# Reshaping a nanobody's interface with fumarase D

The target was fumarase D from Enterobacteriaceae, and the sequence used may represent just one domain. The site lay mostly on helices, with a few loop residues alongside.

Target sequence: MTNKAKQDEELYQEMCRVVGKVVLEMRDLGQEPKHVVIAGLLRTSLANKNIKRSELTTQAMERVVKALAPTQ

Starting nanobody (VHH): QVQLQESGGGLVQPGGSLRLSCAASGSPSSGYSRGWYRQAPGKQREPVAISLDEDLLFYAEPVKGRFTISRDNAQNKVYLQMNSLKPEDTAVYYCWLRNRRGGDRSWGQGTQVTVSS

Backbone model:
């Protein structure tokens, strides 16, 4: 297993953590867990420069936004 | 049973700042969500900010860019930095904490924030 394959798995696991927490707790935000709503929440959070995040978590959030956004 | 106590509320002029603190007893897990709601007179409680984890932070539209939620897991504290305060931010601010995954939220007693000239 290459270092790239290990990094891809770590990124995927972090993506799952992010999505799981958002979906399970969206009622505290008054939102239904629709894919466009989840993507919108994450996109807005990413735009907030005052939030400190690891590079892994930032990349995971960006990848979730891309995966859940409409493909047009 | 986790008990929550807010502090830091008060009277402030428009454009001013306040920092709310919330102390949690009972050593809650750092992995559980916590946040802030507010309730203005005659209105329902509304979400202000939520911390799903240290780095998964979300804000209601009226406060984006002005309020910052943070936490100190070692001291079991949650904070709300409120900048550029407006009269419409006048409310009782409640902190909340979820002490178990999928469990009910524990609520503080609230702290009054009044923004008026």
């Amino acid at each position: 297993m290459t270092n790239k394959a290990k990094q891809d798995e770590e990124l995927y696991q972090e993506m799952c953590r992010v999505v799981g927490k958002v979906v399970l707790e969206m009622r505290d935000l008054g939102q239904e867990p629709k894919h466009v709503v989840i993507a919108g929440l994450l996109r807005t959070s990413l735009a907030n420069k005052n939030i400190k995040r690891s590079e892994l978590t930032t990349q995971a959030m960006e990848r979730v936004v891309k995966a859940l956004a409409p493909t047009q | 049973q986790v008990q929550l106590q807010e502090s830091g509320g008060g009277l402030v002029q428009p454009g001013g700042s306040l920092r709310l603190s919330c102390a949690a007893s009972g050593s809650p897990s750092s992995g559980y969500s916590r946040g802030w709601y507010r309730q203005a007179p005659g209105k329902q409680r509304e979400p202000v900010a939520i911390s799903l984890d240290e780095d998964l932070l979300f804000y209601a539209e009226p406060v984006k860019g002005r309020f910052t939620i943070s936490r100190d897991n070692a001291q079991n504290k949650v904070y709300l930095q409120m900048n550029s305060l407006k009269p419409e931010d006048t409310a009782v601010y409640y902190c909340w904490l979820r002490n178990r995954r999928g469990g009910d939220r524990s609520w503080g007693q609230g702290t009054q924030v009044t923004v008026s000239s």

All structures were predicted, and every shift in binding was computed from them rather than measured. Residues are numbered sequentially along each chain, without an antibody scheme. Each variant changed the incumbent, the best nanobody so far. The first incumbent was the starting design, which could not be placed reliably on the target.

## Variant 1: p.Ile50Phe + p.Leu52Tyr + p.Phe58Thr

Two aliphatic CDR2 residues became aromatic, while Phe58 gave up its ring. None had a known target partner. The combination was predicted to weaken binding, and with the pose still uncertain, no contact could explain why.

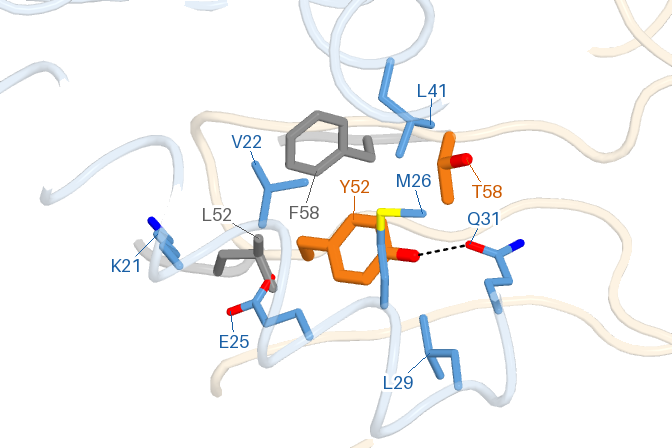
Binder changes p.Leu52Tyr + p.Phe58Thr near target Val22, Glu25 and Leu29, with old side chains gray, new ones orange and target residues blue. These views use one predicted model apiece and draw its polar contacts as dashes; the text counts only contacts that most of the models share.

## Variant 2: p.Arg98Ile + p.Arg105Thr

CDR3 lost two arginines whose contacts were undefined. This was expected to hurt. Their positive charge may have been useful, but no dependable pose emerged to support that idea.

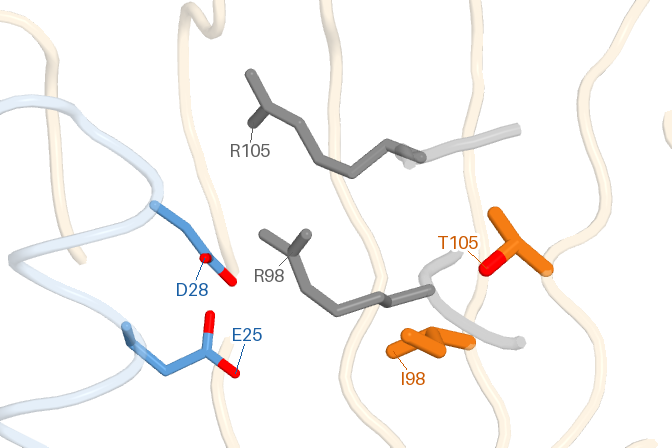
Binder changes p.Arg98Ile + p.Arg105Thr beside target Glu25 and Asp28.

## Variant 3: p.Gly31His + p.Ser33Gly + p.Arg98Lys

CDR1 gained an imidazole and lost a hydroxyl, while CDR3 exchanged one basic residue for another, all at positions without assigned contacts. The set was predicted to destabilize the complex. Placement remained unresolved, and so did the cause.

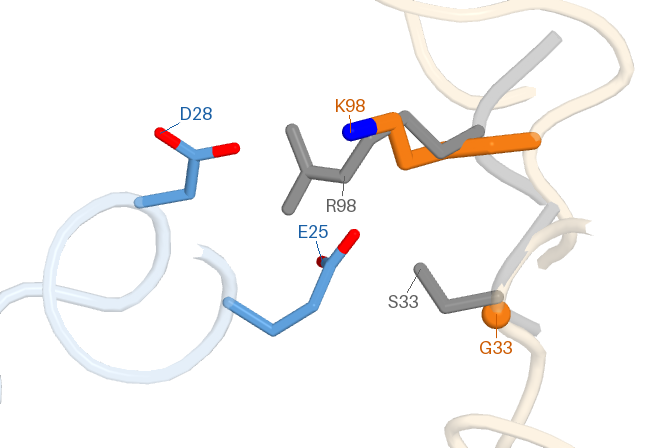
Binder changes p.Ser33Gly + p.Arg98Lys with target Glu25 and Asp28.

## Variant 4: p.Ser33Arg + p.Arg105Lys

A long basic side chain replaced Ser33 in CDR1, and lysine replaced Arg105 in CDR3. Neither original had established partners. Binding was predicted to weaken, again without a trustworthy structure to interpret.

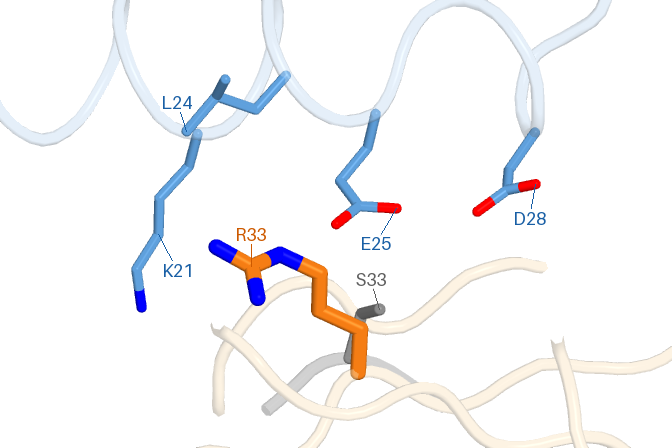
Binder change p.Ser33Arg near target Lys21, Leu24, Glu25 and Asp28.

## Variant 5: p.Glu54Thr + p.Asp55Gly

Two adjacent CDR2 acids, their contacts unknown, became small neutral residues. The pair was predicted to strengthen binding greatly, and this variant became the incumbent.

The nanobody now had a defined pose. Its Thr54 made backbone hydrogen bonds with target Ser45 and Arg53 and rested against Met61, while its Gly55 grazed target Ser45 and Ile51. Shedding charge and bulk probably let the loop approach this partly nonpolar surface, although the two contributions could not be separated.

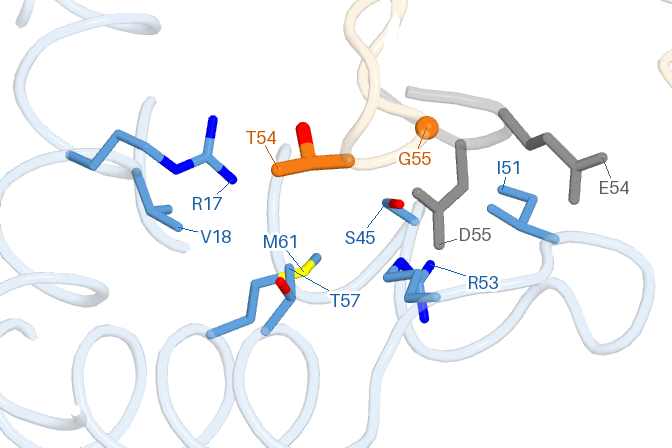
Binder changes p.Glu54Thr + p.Asp55Gly near target Ser45, Ile51, Arg53 and Met61, with the old binder superimposed on the new pose.

## Variant 6: p.Arg100Trp

Arg100 in CDR3 formed a salt bridge with target Glu14 and lay against target Arg17, despite their shared charge. Tryptophan here was expected to hurt badly.

The indole contacted target Arg17 and Lys21, but the salt bridge disappeared and binder Thr54 lost target Met61. Those losses apparently outweighed any relief from charge repulsion.

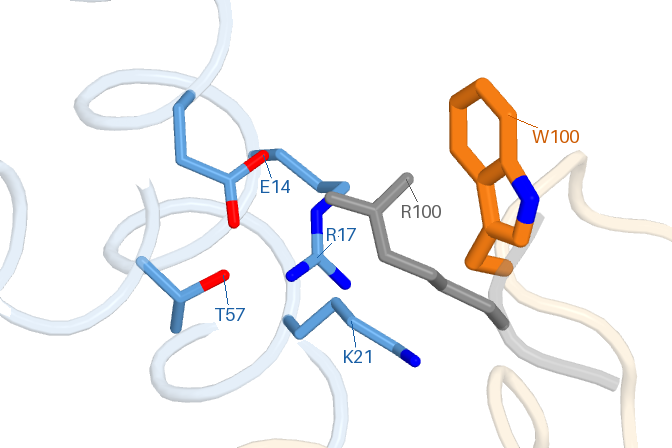
Binder change p.Arg100Trp among target Glu14, Arg17 and Lys21.

## Variant 7: p.Thr54Val + p.Gly55Leu + p.Leu56Ile

In CDR2, Thr54 engaged target Ser45, Arg53 and Met61, Gly55 brushed Ser45 and Ile51, and Leu56 nestled against Val22, Leu41, Leu42 and Ser45. Replacing all three was predicted to destabilize the complex severely.

No reliable pose survived. Leucine in place of glycine may have crowded the loop, though the lost hydroxyl or the altered branching could also have mattered.

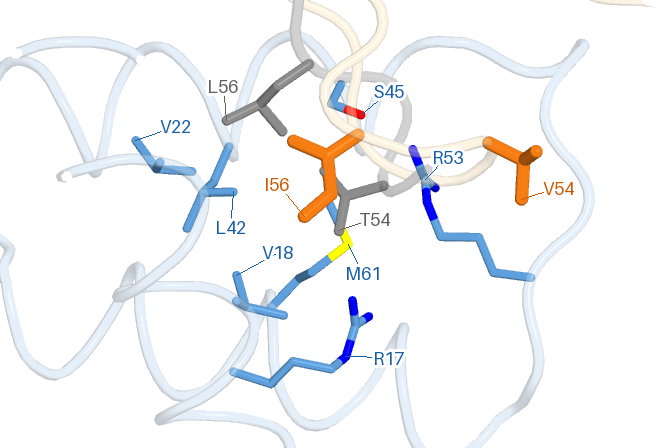
Binder changes p.Thr54Val + p.Leu56Ile with target Val22, Leu42, Ser45 and Met61.

## Variant 8: p.Leu52Pro

Leu52 in CDR2 lay across Lys21, Val22 and Glu25 on a target helix. With proline there, binding was predicted to weaken sharply, and the nanobody's position became uncertain. Proline has less reach and restricts the backbone, so it probably disturbed both packing and loop shape.

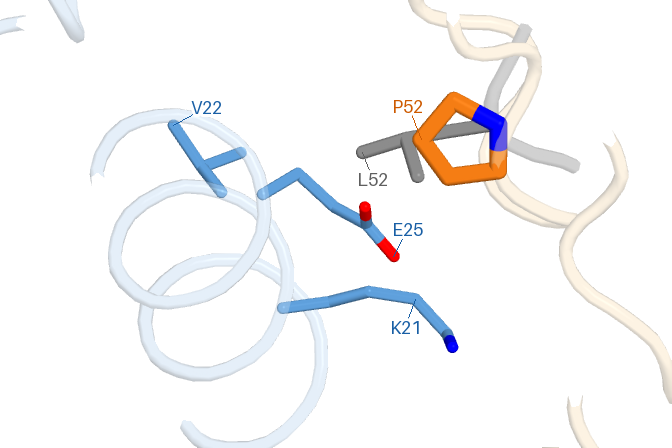
Binder change p.Leu52Pro against target Lys21, Val22 and Glu25.

## Variant 9: p.Asp53Thr

Asp53, another CDR2 acid, was salt-bridged to target Arg17. Exchanging it for threonine was expected to hurt considerably. The variant lacked a settled pose, plausibly because a neutral hydroxyl could not replace a charge pair that helped locate the loop.

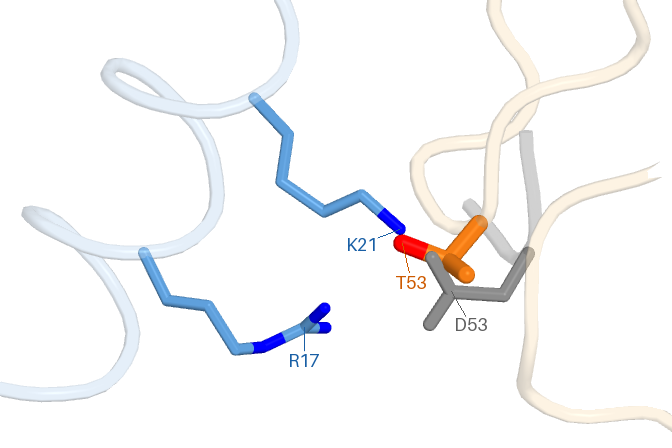
Binder change p.Asp53Thr near target Arg17 and Lys21, with the variant overlaid on the earlier design's pose.

## Variant 10: p.Phe58Glu

Phe58 in CDR2 covered a hydrophobic patch formed by target Val22, Met26, Leu29 and Leu41. Glutamate was predicted to destabilize the complex greatly. Its contacts could not be assigned, but stripping water from a carboxylate to set it against this patch would likely be costly.

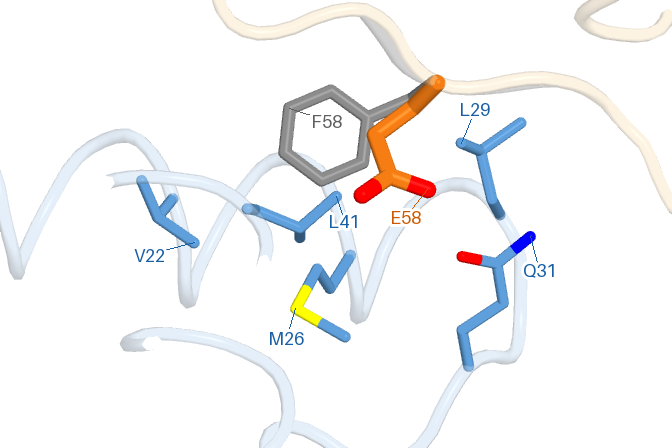
Binder change p.Phe58Glu near target Val22, Met26, Leu29 and Leu41, with the variant overlaid on the earlier design's pose.

## Variant 11: p.Phe58Trp

The same phenyl ring on the same nonpolar patch was enlarged to an indole. The prediction was for much weaker binding, with no well-defined pose. Hydrophobic character alone seemed insufficient, and tryptophan may have been too large for the space.

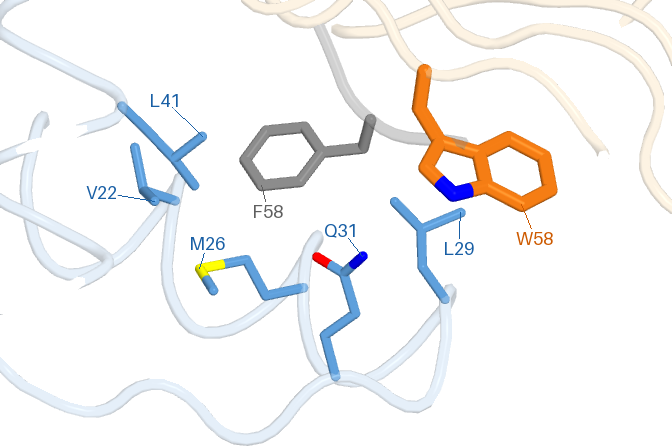
Binder change p.Phe58Trp with target Val22, Met26, Leu29 and Leu41.

## Variant 12: p.Phe58Ile

Isoleucine replaced the ring that touched target Val22, Met26, Leu29 and Leu41. This was predicted to stabilize the complex, and the change joined Thr54 and Gly55 in the incumbent.

Binder Ile58 reached only target Met26 and Leu29, so the contacts alone did not explain the gain. Taken with glutamate and tryptophan, it suggested that a compact nonpolar side chain fitted most comfortably.

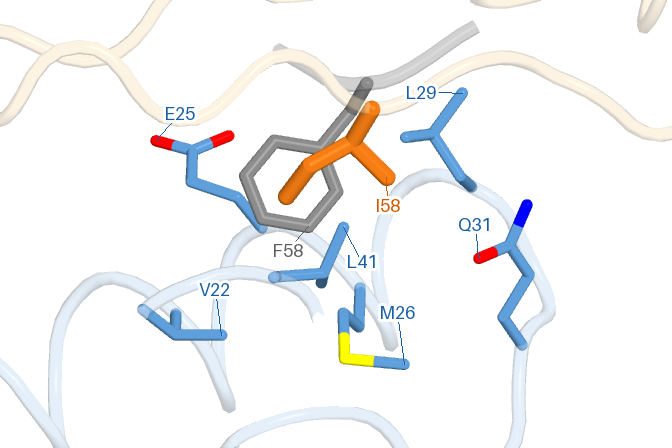
Binder change p.Phe58Ile with target Val22, Met26, Leu29 and Leu41.

## Variant 13: p.Gly55Thr + p.Tyr59Gly

Within CDR2, Gly55 lightly touched target Ser45 and Ile51, and Tyr59 shared a backbone hydrogen bond with target Gln31. Together the replacements were expected to hurt substantially.

The pose became unreliable. Threonine may have strained a turn suited to glycine, or the new glycine may have loosened the backbone facing target Gln31.

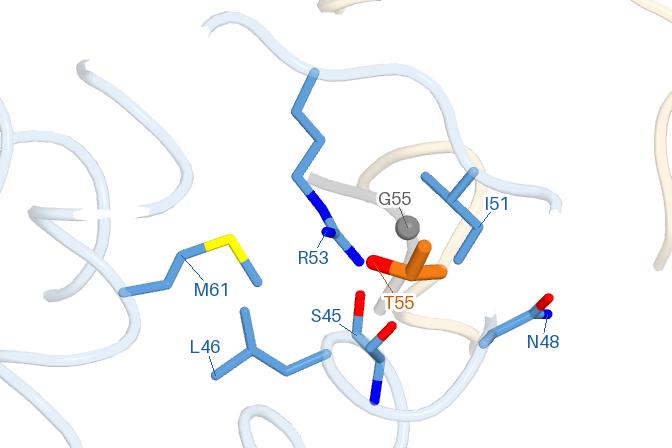
Binder change p.Gly55Thr near target Ser45, Asn48 and Ile51, with the variant overlaid on the earlier design's pose.

## Variant 14: p.Thr54Asp + p.Leu56Val + p.Arg105Glu

Binder Thr54 met target Ser45, Arg53 and Met61, and binder Leu56 met Val22, Leu41, Leu42 and Ser45. In CDR3, Arg105 paired with target Glu25 and Asp28. The three changes were predicted to weaken binding markedly.

Binder Asp54 kept the backbone bonds but lost target Met61, Val56 touched only target Val22, and Glu105 had no lasting partner. A new backbone bond from binder Gly55 to target Ser45 did not compensate. Reversing a charge beside two target acids was a likely contributor, though it was not tested alone.

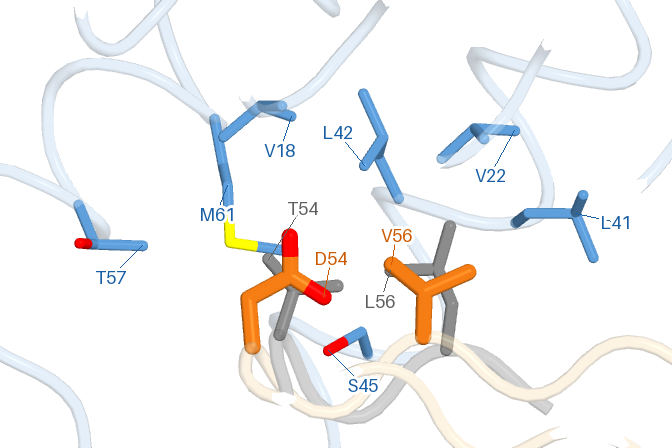
Binder changes p.Thr54Asp + p.Leu56Val with target Val22, Leu41, Leu42, Ser45 and Met61.

## Variant 15: p.Asp53Asn + p.Arg98Ile

These changes neutralized two salt-bridging binder residues, Asp53 facing target Arg17 and Arg98 facing target Glu25. A large destabilization was predicted, and the nanobody could no longer be placed with confidence. Lost charge pairing was the likely cause, consistent with variants 2 and 9, although each change's share was unknown.

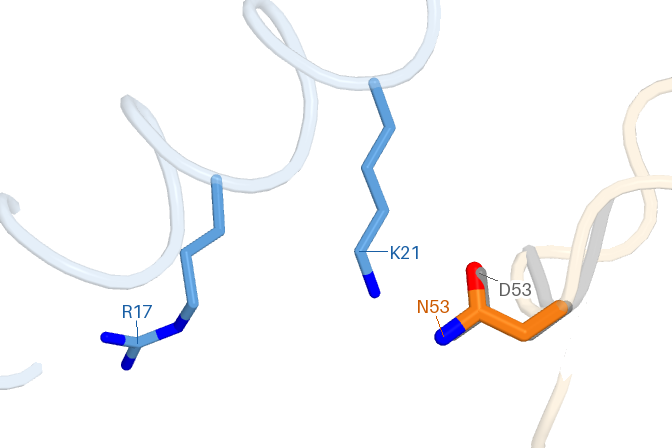
Binder change p.Asp53Asn beside target Arg17 and Lys21.

## Variant 16: p.Gly31Asp + p.Leu56Val + p.Arg100Trp

Gly31 in CDR1 had no persistent contact, Leu56 in CDR2 touched target Val22, Leu41, Leu42 and Ser45, and Arg100 in CDR3 paired with target Glu14 while lying against Arg17. The combination was expected to help, and all three changes entered the incumbent.

Binder Asp31 just reached target Lys21, and Trp100 leaned on that same lysine. Binder Val56 retained target Val22, Leu41 and Leu42. Adding an acid and removing an arginine may have suited this basic stretch of helix. However, p.Arg100Trp alone had been unfavorable, and p.Leu56Val had appeared in a losing set. Their effects may have depended on the accompanying changes or on binder Ile58, so no single change earned the credit.

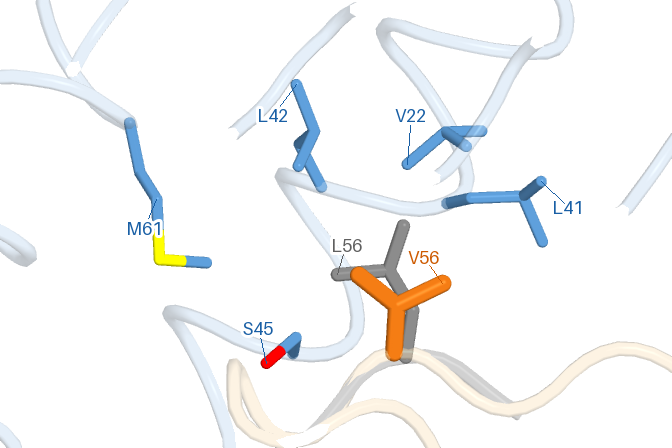
Binder change p.Leu56Val among target Val22, Leu41, Leu42 and Ser45.

## Variant 17: p.Gly55Asn

Binder Gly55, which skimmed target Ser45 and Ile51, received an amide side chain. This was predicted to weaken binding.

Asn55 gained a backbone hydrogen bond to target Ser45 and packed against Ile51, so the contacts did not account for the result. The loop may have needed glycine's small size or backbone freedom, which would also fit variants 7 and 13.

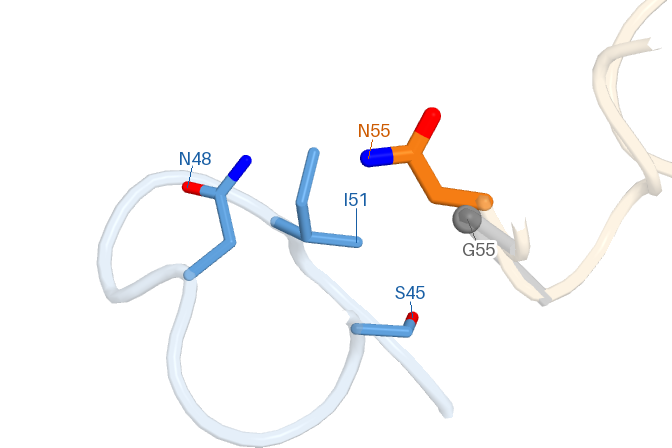
Binder change p.Gly55Asn beside target Ser45, Asn48 and Ile51.

## Variant 18: p.Pro28Ile + p.Ser30Gly + p.Leu52Pro

Pro28 and Ser30 in CDR1 made no sustained contact, whereas binder Leu52 spanned target Lys21, Val22 and Glu25. Changing the three was expected to hurt greatly.

The CDR1 positions stayed unengaged, and Pro52 kept only target Glu25, which binder Ile58 and Trp100 now also touched. Binder Thr54 lost target Ser45 and Met61, and binder Arg98 lost its bridge to Glu25. As variant 8 suggested, proline had probably distorted CDR2.

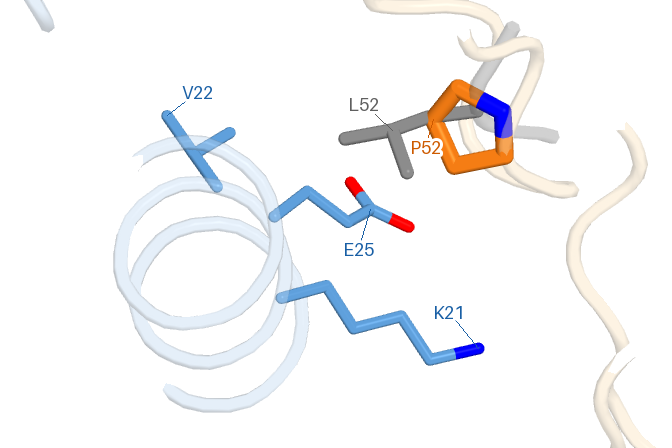
Binder change p.Leu52Pro with target Lys21, Val22 and Glu25.

## Variant 19: p.Leu52Pro + p.Asn99Asp + p.Arg101Pro

Binder Leu52, on the same three helix residues, was changed along with Asn99 and Arg101, CDR3 residues without regular partners. The set was predicted to destabilize the complex strongly.

Pro52 scarcely reached target Glu25, and binder Thr54 again lost target Ser45 and Met61. Binder Pro101 picked up target Leu24 and Ile58 picked up target Glu25, while Asp99 remained unengaged. The recurring losses pointed to p.Leu52Pro, without clearing the CDR3 changes.

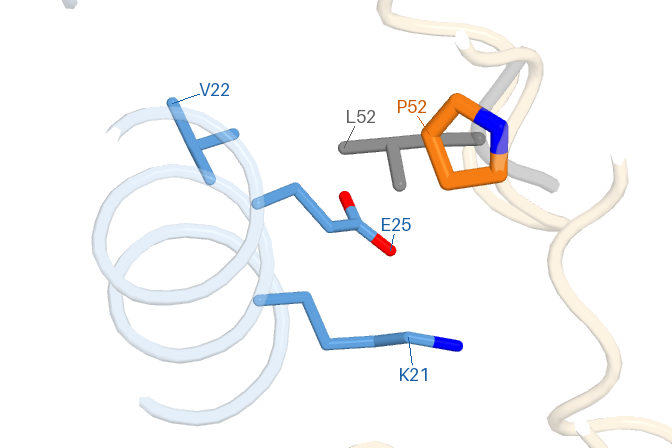
Binder change p.Leu52Pro near target Lys21, Val22 and Glu25.

## The final design and what the target favored

Variant 16 was the best overall and was predicted to bind far more strongly than the start, through a confidently modelled interface. It carried p.Gly31Asp + p.Glu54Thr + p.Asp55Gly + p.Leu56Val + p.Phe58Ile + p.Arg100Trp.

Final sequence: QVQLQESGGGLVQPGGSLRLSCAASGSPSSDYSRGWYRQAPGKQREPVAISLDTGVLIYAEPVKGRFTISRDNAQNKVYLQMNSLKPEDTAVYYCWLRNWRGGDRSWGQGTQVTVSS

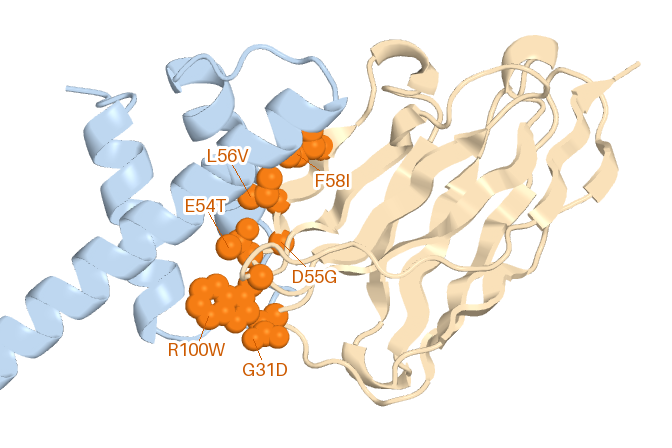
The whole final complex, with the target pale blue, the binder pale orange and side chains that differ from the start as orange spheres.

The predictions favored an interface carried mainly by CDR2. Its aliphatic Ile50, Leu52, Val56 and Ile58, joined by framework Pro47, covered the target surface around Val22, Met26, Leu29, Leu41 and Leu42. Small neutral residues suited binder positions 54 and 55, with Thr54 against target Met61. Backbone hydrogen bonds tied Thr54 to target Ser45 and Arg53, and binder Tyr59 to target Gln31.

Around that core, the predictions favored complementary charges: an acid at binder position 53 for target Arg17 and Lys21, and arginines at 98 and 105 for the target's Glu25 and Asp28 patch. Binder Asp31, Val56 and Trp100 were supported only as a group. The binder changes to avoid, by these predictions, were proline at 52, a side chain at 55, an acid or a larger ring at 58, and loss of the charges at 53, 98 and 105.